# Supplementary note: computed effects of binder edits on a nanobody against a pentatricopeptide repeat-containing protein

The target was a pentatricopeptide repeat-containing protein from rosids; the sequence shown may be one domain of it.

Target sequence: MYSQCGSVEGLIRVFGEMPDRNVLTWMALVNGLPVHGRIQEALRVSNEMRESGLRPDHITFCGVLVACSHGGLVAEGWQVFDRIENEYCMEPTVEHYGCMVDLIGRAGLIKETFEFVEKMPIRPNAVIWRTLLGES

Starting nanobody sequence: QVQLQESGGGLVQAGGSLRLSCAASGTISSIYRIGWYRQAPGKERELVAGIPSDGSPSYADSVKSRFTISRDNAKNTVYLQMNSLKPEDTAVYYCAAKLDYGSAAKYWGQGTQVTVSS

Backbone model:
């Protein structure tokens, strides 16, 4: 199908035409748009999902944080990360922490990145350590 | 140092209500967020509600609309009003304080038992 050249465009069109938008369609957009370089659109769709009252799952938050990391959007990334626990009472996963390490480290905030990893309530995985070493 | 003391637990019939209290003392100006957690036998502890120092409360989906968290700044006390209680709400309830963003909750109360009978 359009996966070779236009699958994201087709998904966006279908989403806009659907009379009932379900959580799986929202999640597909939020996770697909950053892969295709559509960072600001991914954030807009994420915000629309939030405003519609749908609860994101852990995977959807991961997609939003990946978008923030690729776009260098440090303040937005912190806001999204904070929402996981403070708005939705979900526990951030090691993958969410990894996204934040990548985001703040790429921004050159090396001391803050080490402090964040040190304060994490869960054990960093190999990906987090690899990211941290690459940024320092 | 922050010290937290829970009270208000007990036995209640399904459909009933309880109000838990979490009294804070010590260096309470350092608290970023107070959260209510619960742990049922054989299950992992879970966050059910939280209130940051600037007053925007949040709730787990399982308790939304039934539980309300609030703060009385004059008494340095956070409350959890629990309405329409179900047997699934049976757990030890803990309040805990986070001192900064992105960190683990650092100070914990001793817990208060809530038992909901059918």
């Amino acid at each position: 199908m359009y996966s070779q050249c236009g699958s994201v465009e087709g998904l966006i069109r279908v989403f806009g035409e659907m009379p009932d938008r379900n959580v799986l369609t929202w999640m597909a957009l939020v996770n697909g748009l950053p892969v295709h370089g559509r960072i600001q659109e991914a954030l807009r769709v994420s915000n629309e999902m939030r405003e519609s009252g749908l609860r994101p799952d852990h995977i959807t938050f991961c997609g939003v944080l990946v978008a923030c990391s690729h776009g260098g959007l440090v303040a937005e990334g912190w806001q999204v990360f904070d929402r996981i626990e403070n708005e939705y009472c979900m526990e951030p996963t090691v993958e969410h922490y990894g996204c934040m390490v990548d985001l703040i480290g790429r921004a050159g905030l090396i001391k803050e990145t080490f402090e964040f990893v040190e304060k994490m309530p869960i054990r960093p995985n190999a990906v987090i350590w690899r990211t941290l070493l690459g940024e320092s | 140092q922050v010290q937290l003391q829970e009270s208000g637990g007990g036995l209640v019939q399904a459909g009933g209500s309880l109000r838990l209290s979490c009294a804070a003392s010590g260096t309470i100006s350092s608290i970023y967020r107070i959260g209510w957690y619960r742990q049922a036998p054989g299950k992992e502890r879970e966050l059910v509600a939280g209130i940051p120092s600037d007053g925007s409360p949040s709730y787990a989906d399982s308790v939304k609309s039934r539980f309300t968290i609030s703060r009385d700044n004059a008494k340095n006390t956070v409350y959890l009003q629990m309405n329409s209680l179900k047997p699934e709400d049976t757990a030890v309830y803990y309040c805990a304080a986070k001192l900064d963003y992105g960190s683990a909750a650092k100070y914990w109360g001793q817990g208060t038992q809530v038992t909901v009978s059918s």

The structures and binding outcomes described here all came from computation; none was measured in an experiment.

## Arg33Glu, Ser58Thr and Lys98Arg

This variant combined Arg33Glu in the binder's first binding loop (CDR1), Ser58Thr in the second (CDR2) and Lys98Arg in the third (CDR3), with residues counted sequentially along the chain. Computed binding went down, and the starting design remained the incumbent. Neither design had a placement on the target that could be trusted, so no contacts could be compared before and after. Arg33Glu reversed a charge, while the other two edits were conservative, but the drop could not be assigned to any one of them.

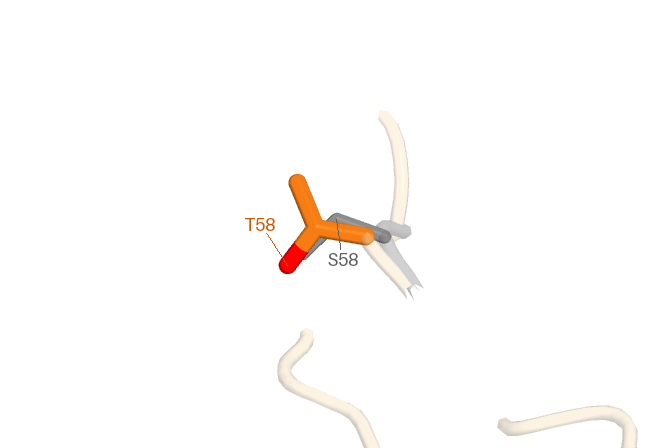
Close-up of Ser58Thr, with the old side chain in gray and the new one in orange; target residues would be blue, but none is close enough to be drawn. These views use one predicted model apiece and draw its polar contacts as dashes; the discussion ignores those that don't recur across predictions.

## Ala105Glu

The edit Ala105Glu, in CDR3, was made on the starting design. Computed binding went up by a large margin, and the variant became the incumbent. Ala105 had offered only a small, uncharged side chain, in a complex whose arrangement could not be trusted. In the new model, Glu105 lay against the target's Lys119 and formed a salt bridge with it. The likely reason is charge: a negative side chain suits a positive lysine, and alanine has nothing comparable to offer.

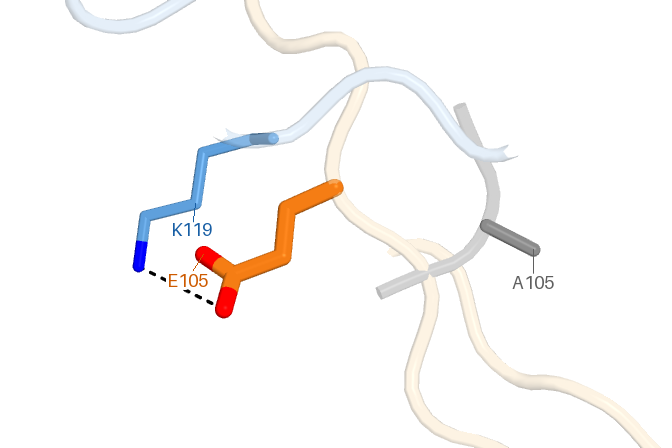
Close-up of Ala105Glu, with the target's Lys119 drawn.

## Tyr101Leu

Tyr101Leu replaced an aromatic residue in CDR3 with a smaller aliphatic one. Computed binding went down, and the incumbent kept Tyr101. Before the edit, Tyr101 rested against the target's Trp78 and Asp82; afterward, Leu101 still touched both. The list of contacts therefore does not explain the loss. One possible reason is that leucine lacks tyrosine's aromatic ring and hydroxyl group, making it a poorer match for a surface that pairs an aromatic residue with an acidic one.

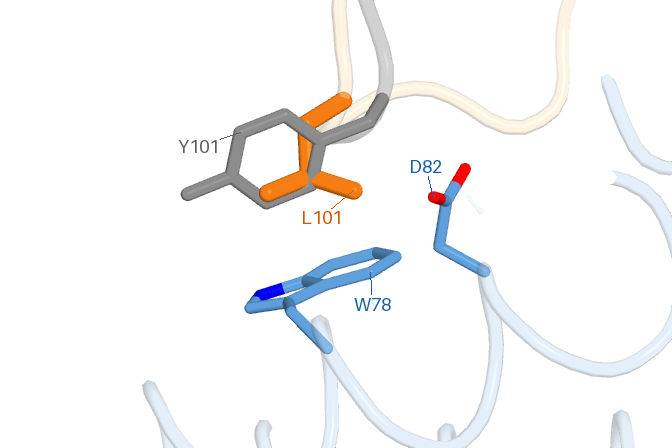
Close-up of Tyr101Leu, with the target's Trp78 and Asp82 drawn.

## Ser103Asp

Ser103Asp put a negative charge in CDR3 where a small, neutral side chain had been. Computed binding went down sharply, and the edit was not carried forward. In the incumbent, Ser103 made only a slight contact with the target's Trp78. With Asp103, the model no longer gave a reliable placement, so no replacement contact could be read. The added charge may have been unwelcome beside Trp78, with several acidic target residues also in the area, but so light an original contact does not account for the size of the fall.

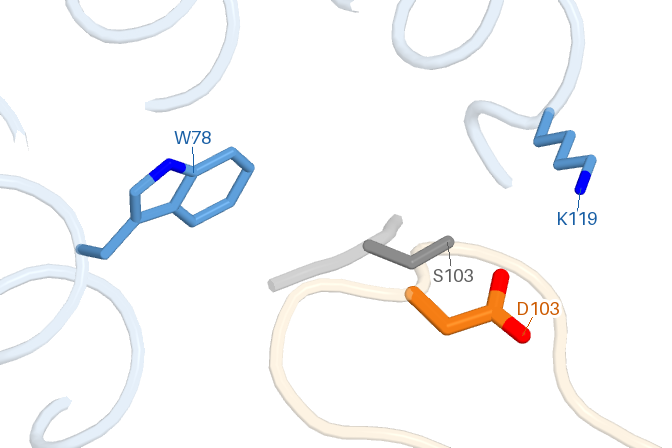
Close-up of Ser103Asp, with the target's Trp78 and Lys119 drawn.

## Tyr32Ile

Tyr32Ile exchanged a polar aromatic residue in CDR1 for a purely aliphatic one. Computed binding went down sharply, and Tyr32 stayed in the incumbent. Tyr32 had hydrogen-bonded to the target's Asp82 and rested against it, whereas Ile32 held no lasting contact with the target. Other contacts disappeared too: Tyr37 with Glu91, Tyr101 with Trp78, and Ala104 with Met120. A plausible reason is that isoleucine cannot hydrogen-bond through its side chain, leaving the acidic Asp82 without its partner.

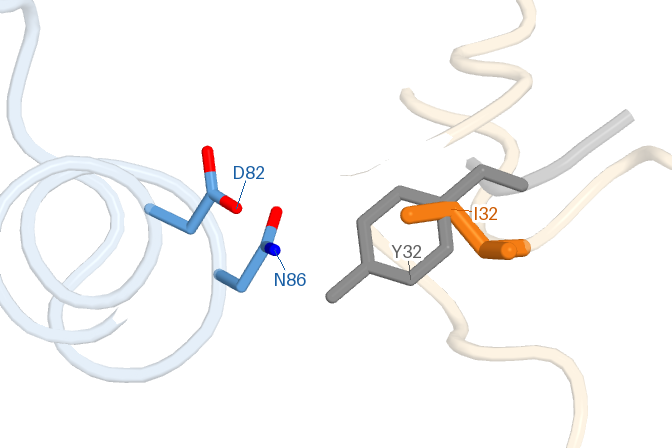
Close-up of Tyr32Ile, with the target's Asp82 and Asn86 drawn.

## Gly102Trp, Ala104Val and Glu105Trp

Three CDR3 edits were made together: Gly102Trp, Ala104Val and Glu105Trp. Computed binding went down sharply, and none was kept. In the incumbent, Gly102 lightly touched the target's Trp78, Ala104 sat against Phe116 and Met120, and Glu105 held its salt bridge with Lys119. The variant had no dependable placement. Replacing Glu105 removed the charge that had paired with Lys119, which probably contributed, but the added bulk at the other two positions could also have mattered, and the variant does not separate these effects.

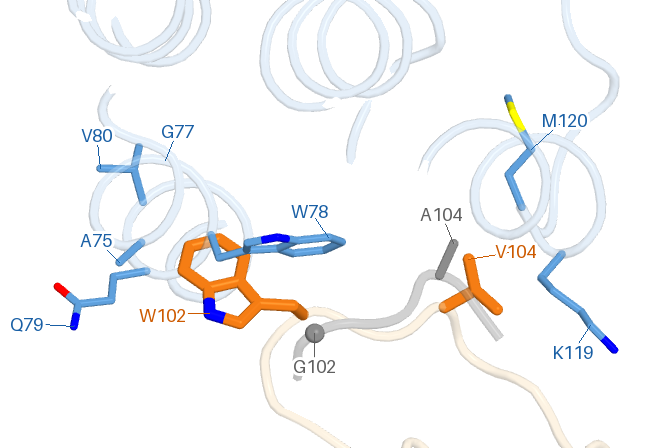
Close-up of Gly102Trp and Ala104Val, with the variant laid onto the earlier design's pose and the target's Ala75, Gly77, Trp78, Gln79, Val80, Lys119 and Met120 drawn.

## Pro52Thr

Pro52Thr, in CDR2, traded a rigid, nonpolar residue for a small polar one. Computed binding stayed about the same, and the incumbent kept Pro52. The proline had only brushed the target's Asn86, while Thr52 rested against it more fully. Tyr32 also gained a hydrogen bond to Asn86. These extra contacts brought no predicted benefit, and the contacts alone do not show why.

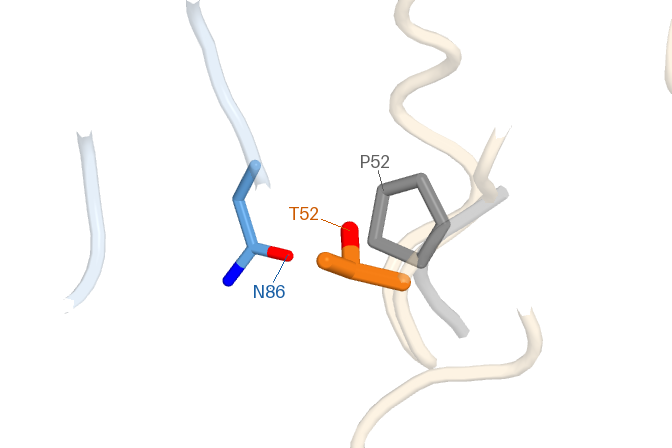
Close-up of Pro52Thr, with the target's Asn86 drawn.

## Tyr32Asn

Tyr32Asn kept a polar side chain in CDR1 but removed the aromatic ring. Computed binding went down, and the incumbent was unchanged. The hydrogen bond and close contact that Tyr32 made with the target's Asp82 gave way to faint touches on Asp82 and Asn86. Asparagine can form hydrogen bonds, so polarity alone did not seem to be enough. Its smaller size probably left it less able to fill the space beside Asp82.

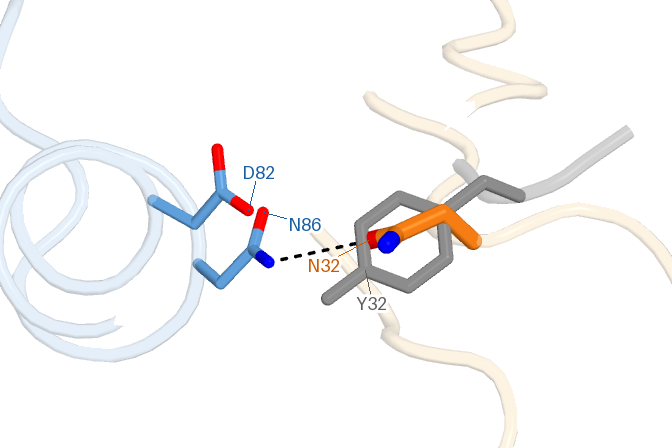
Close-up of Tyr32Asn, with the target's Asp82 and Asn86 drawn.

## Gly102Arg

Gly102Arg gave CDR3 a long, positively charged side chain at a position that had none. Computed binding went up, and the variant, which also carried Glu105, became the incumbent. Gly102 had scarcely met the target's Trp78; Arg102 lay against it. Ala104 gained contact with Lys119, while Arg33 lost a hydrogen bond to the backbone of Glu85. The improvement probably reflects the greater reach of arginine, which could cover part of the large Trp78 surface that glycine left exposed.

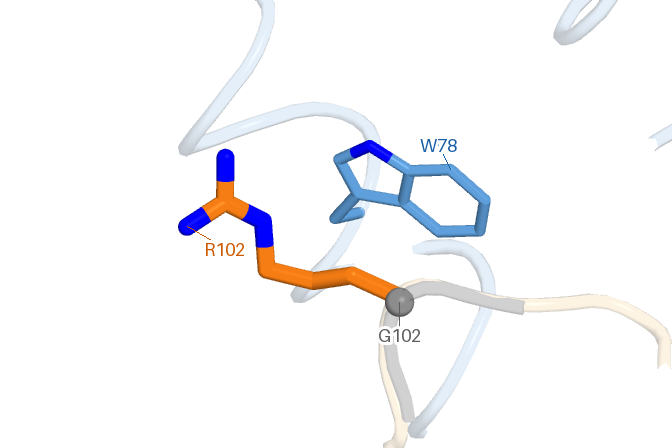
Close-up of Gly102Arg, with the target's Trp78 drawn.

## Arg33Ser, Pro52Ile and Tyr59Val

This variant joined Arg33Ser in CDR1 to Pro52Ile and Tyr59Val in CDR2. Computed binding went up, and all three edits entered the incumbent. Arg33 had rested against the target's Asn86, but Ser33 only skimmed it. Ile52 did the reverse, turning the slight touch of Pro52 on Asn86 into fuller contact. Position 59 met Cys89 only lightly before and after. Elsewhere, the binder's Asp61 gained a salt bridge with the target's Arg55. Contact with Asn86 may have passed from residue 33 to residue 52, but the gain belongs to the group and cannot be divided among its members.

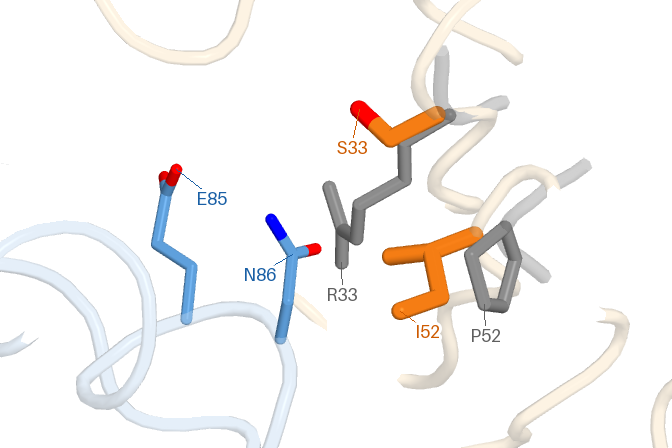
Close-up of Arg33Ser and Pro52Ile, with the target's Glu85 and Asn86 drawn.

## Lys106Arg

Lys106Arg swapped one positively charged CDR3 residue for another. Computed binding was essentially unchanged, and Lys106 was retained. Lysine had formed a salt bridge with the target's Glu85, and arginine formed one with the same residue. The shared positive charge is the simplest explanation for the even result.

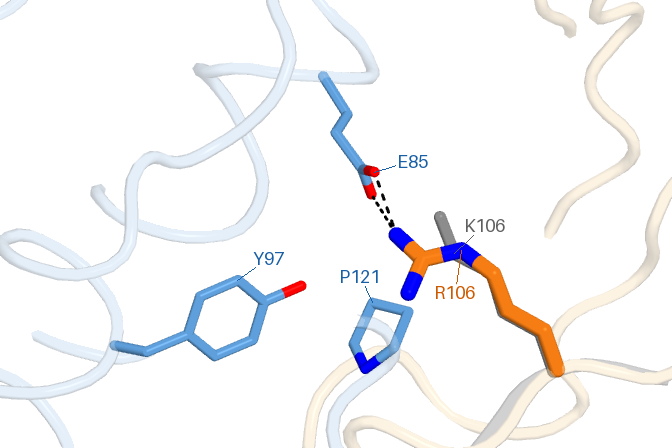
Close-up of Lys106Arg, with the target's Glu85, Tyr97 and Pro121 drawn.

## Val59Gly

Val59Gly removed the side chain from a CDR2 position that had recently become valine. Computed binding held level, and the incumbent kept Val59. Both residues made only a marginal contact with the target's Cys89. With so little contact to lose, trimming valine to glycine probably cost little.

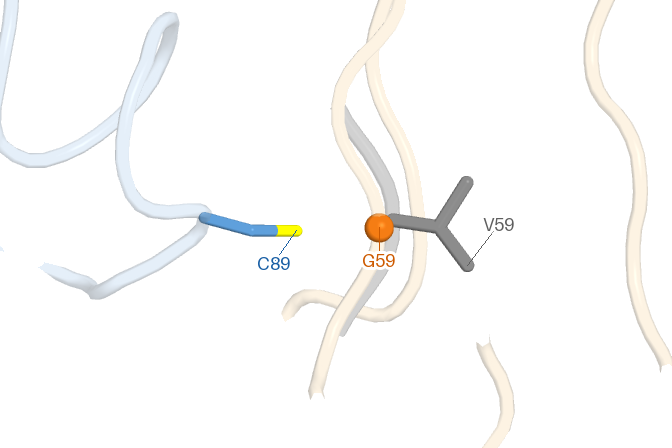
Close-up of Val59Gly, with the target's Cys89 drawn.

## Ser103Gln

Ser103Gln lengthened a neutral, polar side chain in CDR3. Computed binding did not move appreciably, and Ser103 stayed. Serine had lightly touched the target's Trp78; glutamine touched Trp78 and Phe116, again only lightly. Ser58 also gained a hydrogen bond to the backbone of Glu85. Unlike aspartate at this position, glutamine carried no charge, which may be why it was tolerated.

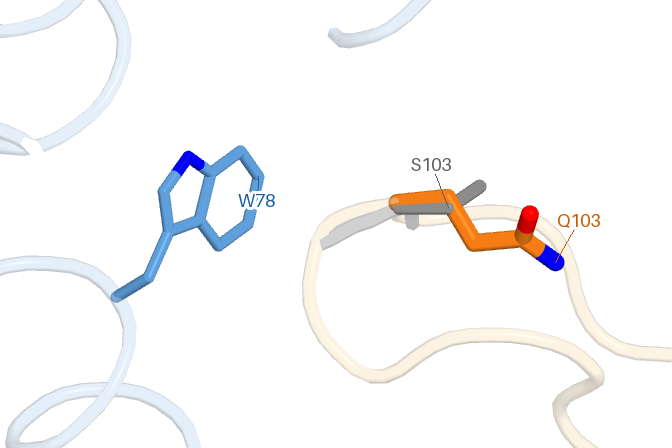
Close-up of Ser103Gln, with the target's Trp78 drawn.

## Ser33Lys, Gly50Ser and Ser58Arg

Ser33Lys in CDR1 was combined with Gly50Ser and Ser58Arg in CDR2. Computed binding went down sharply, and the incumbent was unaltered. Some new contacts looked favorable: Lys33 formed a salt bridge with the target's Glu85 and rested against Asn86, while Arg58 hydrogen-bonded to the backbone of Asn86 and lay against Asn86 and Glu87. Yet Ser58's contact with Cys89 was lost, and Ser50 touched Asn86 instead of Cys89. Leu47 lost its backbone hydrogen bond to Glu91 and its packing there, and Ile52 lost its contact with Asn86. The larger side chains may have displaced these neighbors, but the variant does not show which edit was responsible.

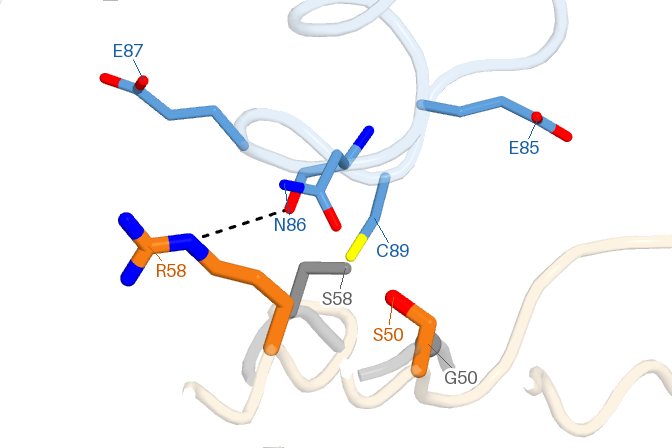
Close-up of Ser58Arg and Gly50Ser, with the target's Glu85, Asn86, Glu87 and Cys89 drawn.

## Glu105Ala

Glu105Ala returned this CDR3 position to its original alanine while leaving the incumbent's other edits in place. Computed binding went down sharply, and Glu105 was kept. Its salt bridge with the target's Lys119 vanished, and Ala105 made no stable contact. Tyr32 gained a hydrogen bond to Asn86, Ala60 met Cys89, and Lys98 formed a salt bridge with Glu85. Against these gains, Tyr32 no longer rested on Asp82, Tyr37 lost its hydrogen bond to Glu85, and Asp61 lost its salt bridge with Arg55. The missing negative charge opposite Lys119 is the most direct explanation.

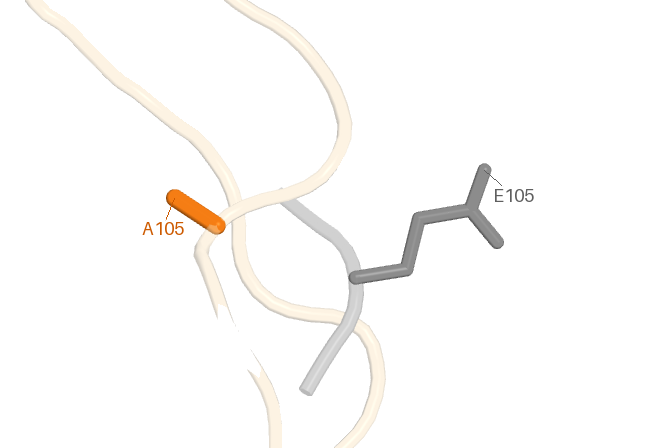
Close-up of Glu105Ala, with the old binder laid onto the new pose and no target residue close enough to be drawn.

## Ser58Leu, Tyr101Arg and Ala104Trp

Ser58Leu in CDR2 was combined with Tyr101Arg and Ala104Trp in CDR3. Computed binding went down sharply, and no edit was carried forward. In the incumbent, Ser58 sat against the target's Glu87 and Cys89, Tyr101 against Trp78 and Asp82, and Ala104 against Phe116, Lys119 and Met120. None of these contacts could be traced in the variant, whose placement was unreliable. Tryptophan is far larger than alanine and may not have fitted at position 104, but the three edits cannot be judged separately.

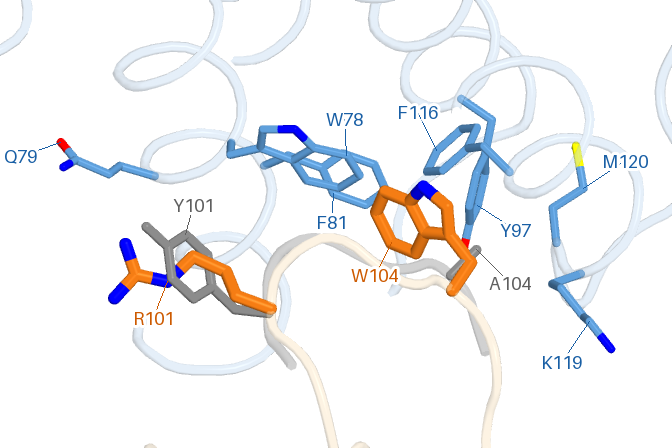
Close-up of Ala104Trp and Tyr101Arg, with the variant laid onto the earlier design's pose and the target's Trp78, Gln79, Phe81, Tyr97, Phe116, Lys119 and Met120 drawn.

## Tyr101Met

Tyr101Met replaced the CDR3 aromatic ring with a long, flexible, nonpolar side chain. Computed binding was about level, and Tyr101 remained. Met101 kept contact with the target's Asp82 but lost Trp78, while Arg102 gained contact with Ala75. That new contact may have offset the loss. An aromatic ring was evidently not essential here in the model, although the earlier leucine variant, tested before Arg102 was present, had fared worse.

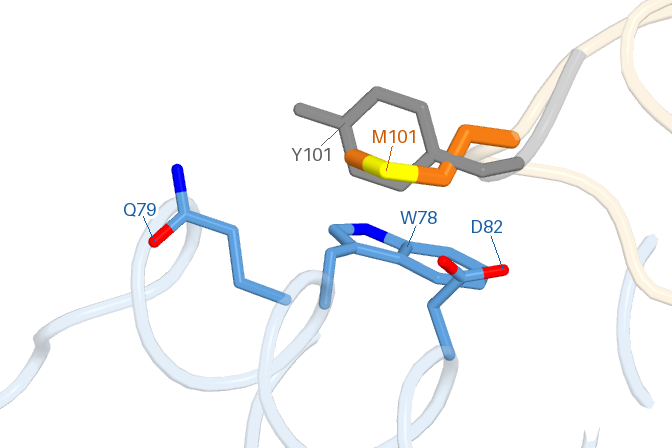
Close-up of Tyr101Met, with the target's Trp78, Gln79 and Asp82 drawn.

## Tyr32His

Tyr32His exchanged one polar aromatic residue in CDR1 for another. Computed binding showed no clear change, and the incumbent kept Tyr32. His32 preserved both the hydrogen bond to the target's Asp82 and the close contact with it, and Lys98 gained a salt bridge with Glu85. Histidine, like tyrosine, combines a ring with hydrogen-bonding ability, which probably explains why it could stand in where isoleucine and asparagine could not.

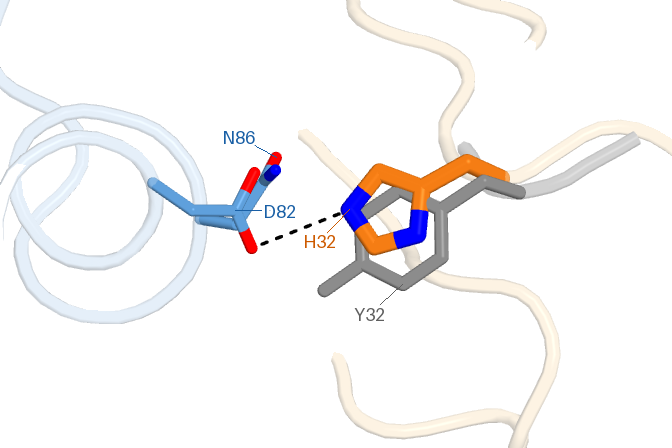
Close-up of Tyr32His, with the target's Asp82 and Asn86 drawn.

## The overall best design

The best design was the incumbent established by Arg33Ser, Pro52Ile and Tyr59Val, which also carried Ala105Glu and Gly102Arg. Its computed binding was far better than that of the starting design, and its predicted placement was confident.

Final nanobody sequence: QVQLQESGGGLVQAGGSLRLSCAASGTISSIYSIGWYRQAPGKERELVAGIISDGSPSVADSVKSRFTISRDNAKNTVYLQMNSLKPEDTAVYYCAAKLDYRSAEKYWGQGTQVTVSS

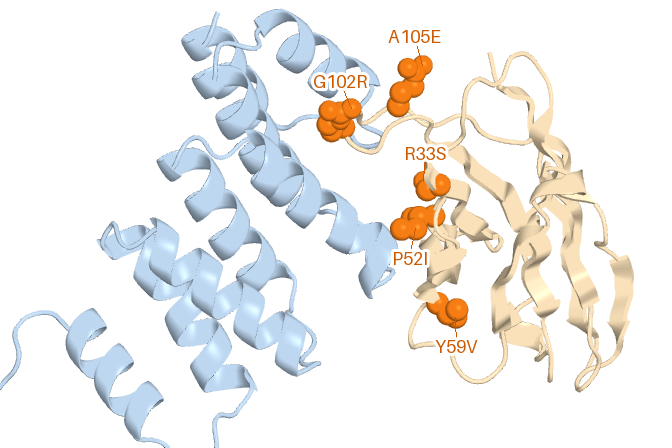
The whole final complex, with the target in pale blue, the binder in pale orange and the side chains that differ from the start shown as orange spheres.

## What this target wants from a binder

The predictions favor a negative side chain at binder position 105, facing the target's Lys119. This was the best-supported lesson: gaining Glu105 helped greatly, and reverting it to alanine hurt greatly. Position 106 favors a positive charge opposite Glu85, with lysine and arginine performing alike.

Position 32 favors an aromatic side chain that can also hydrogen-bond to Asp82. Tyrosine and histidine served equally well, while asparagine was worse and isoleucine much worse. Near Trp78, arginine was favored over glycine at position 102. Position 101 accepted tyrosine or methionine, whereas leucine was worse in an earlier background. Position 103 tolerated neutral serine or glutamine, but aspartate is best avoided.

Other preferences are less certain. Ala104 fits against Phe116, Lys119 and Met120; valine and tryptophan there appeared only in failed combinations. Ser33, Ile52 and Val59 came in together with a gain, so their separate value is unknown, though glycine later matched valine at position 59. Enlarging positions 33, 50 and 58 together was strongly unfavorable despite new polar contacts, which suggests caution about bulk there. Leu47, Tyr37 and Asp61 also contribute modelled contacts, but they were never varied. Overall, the predictions favor well-matched charges and preserved neighboring contacts over simply adding more contacts.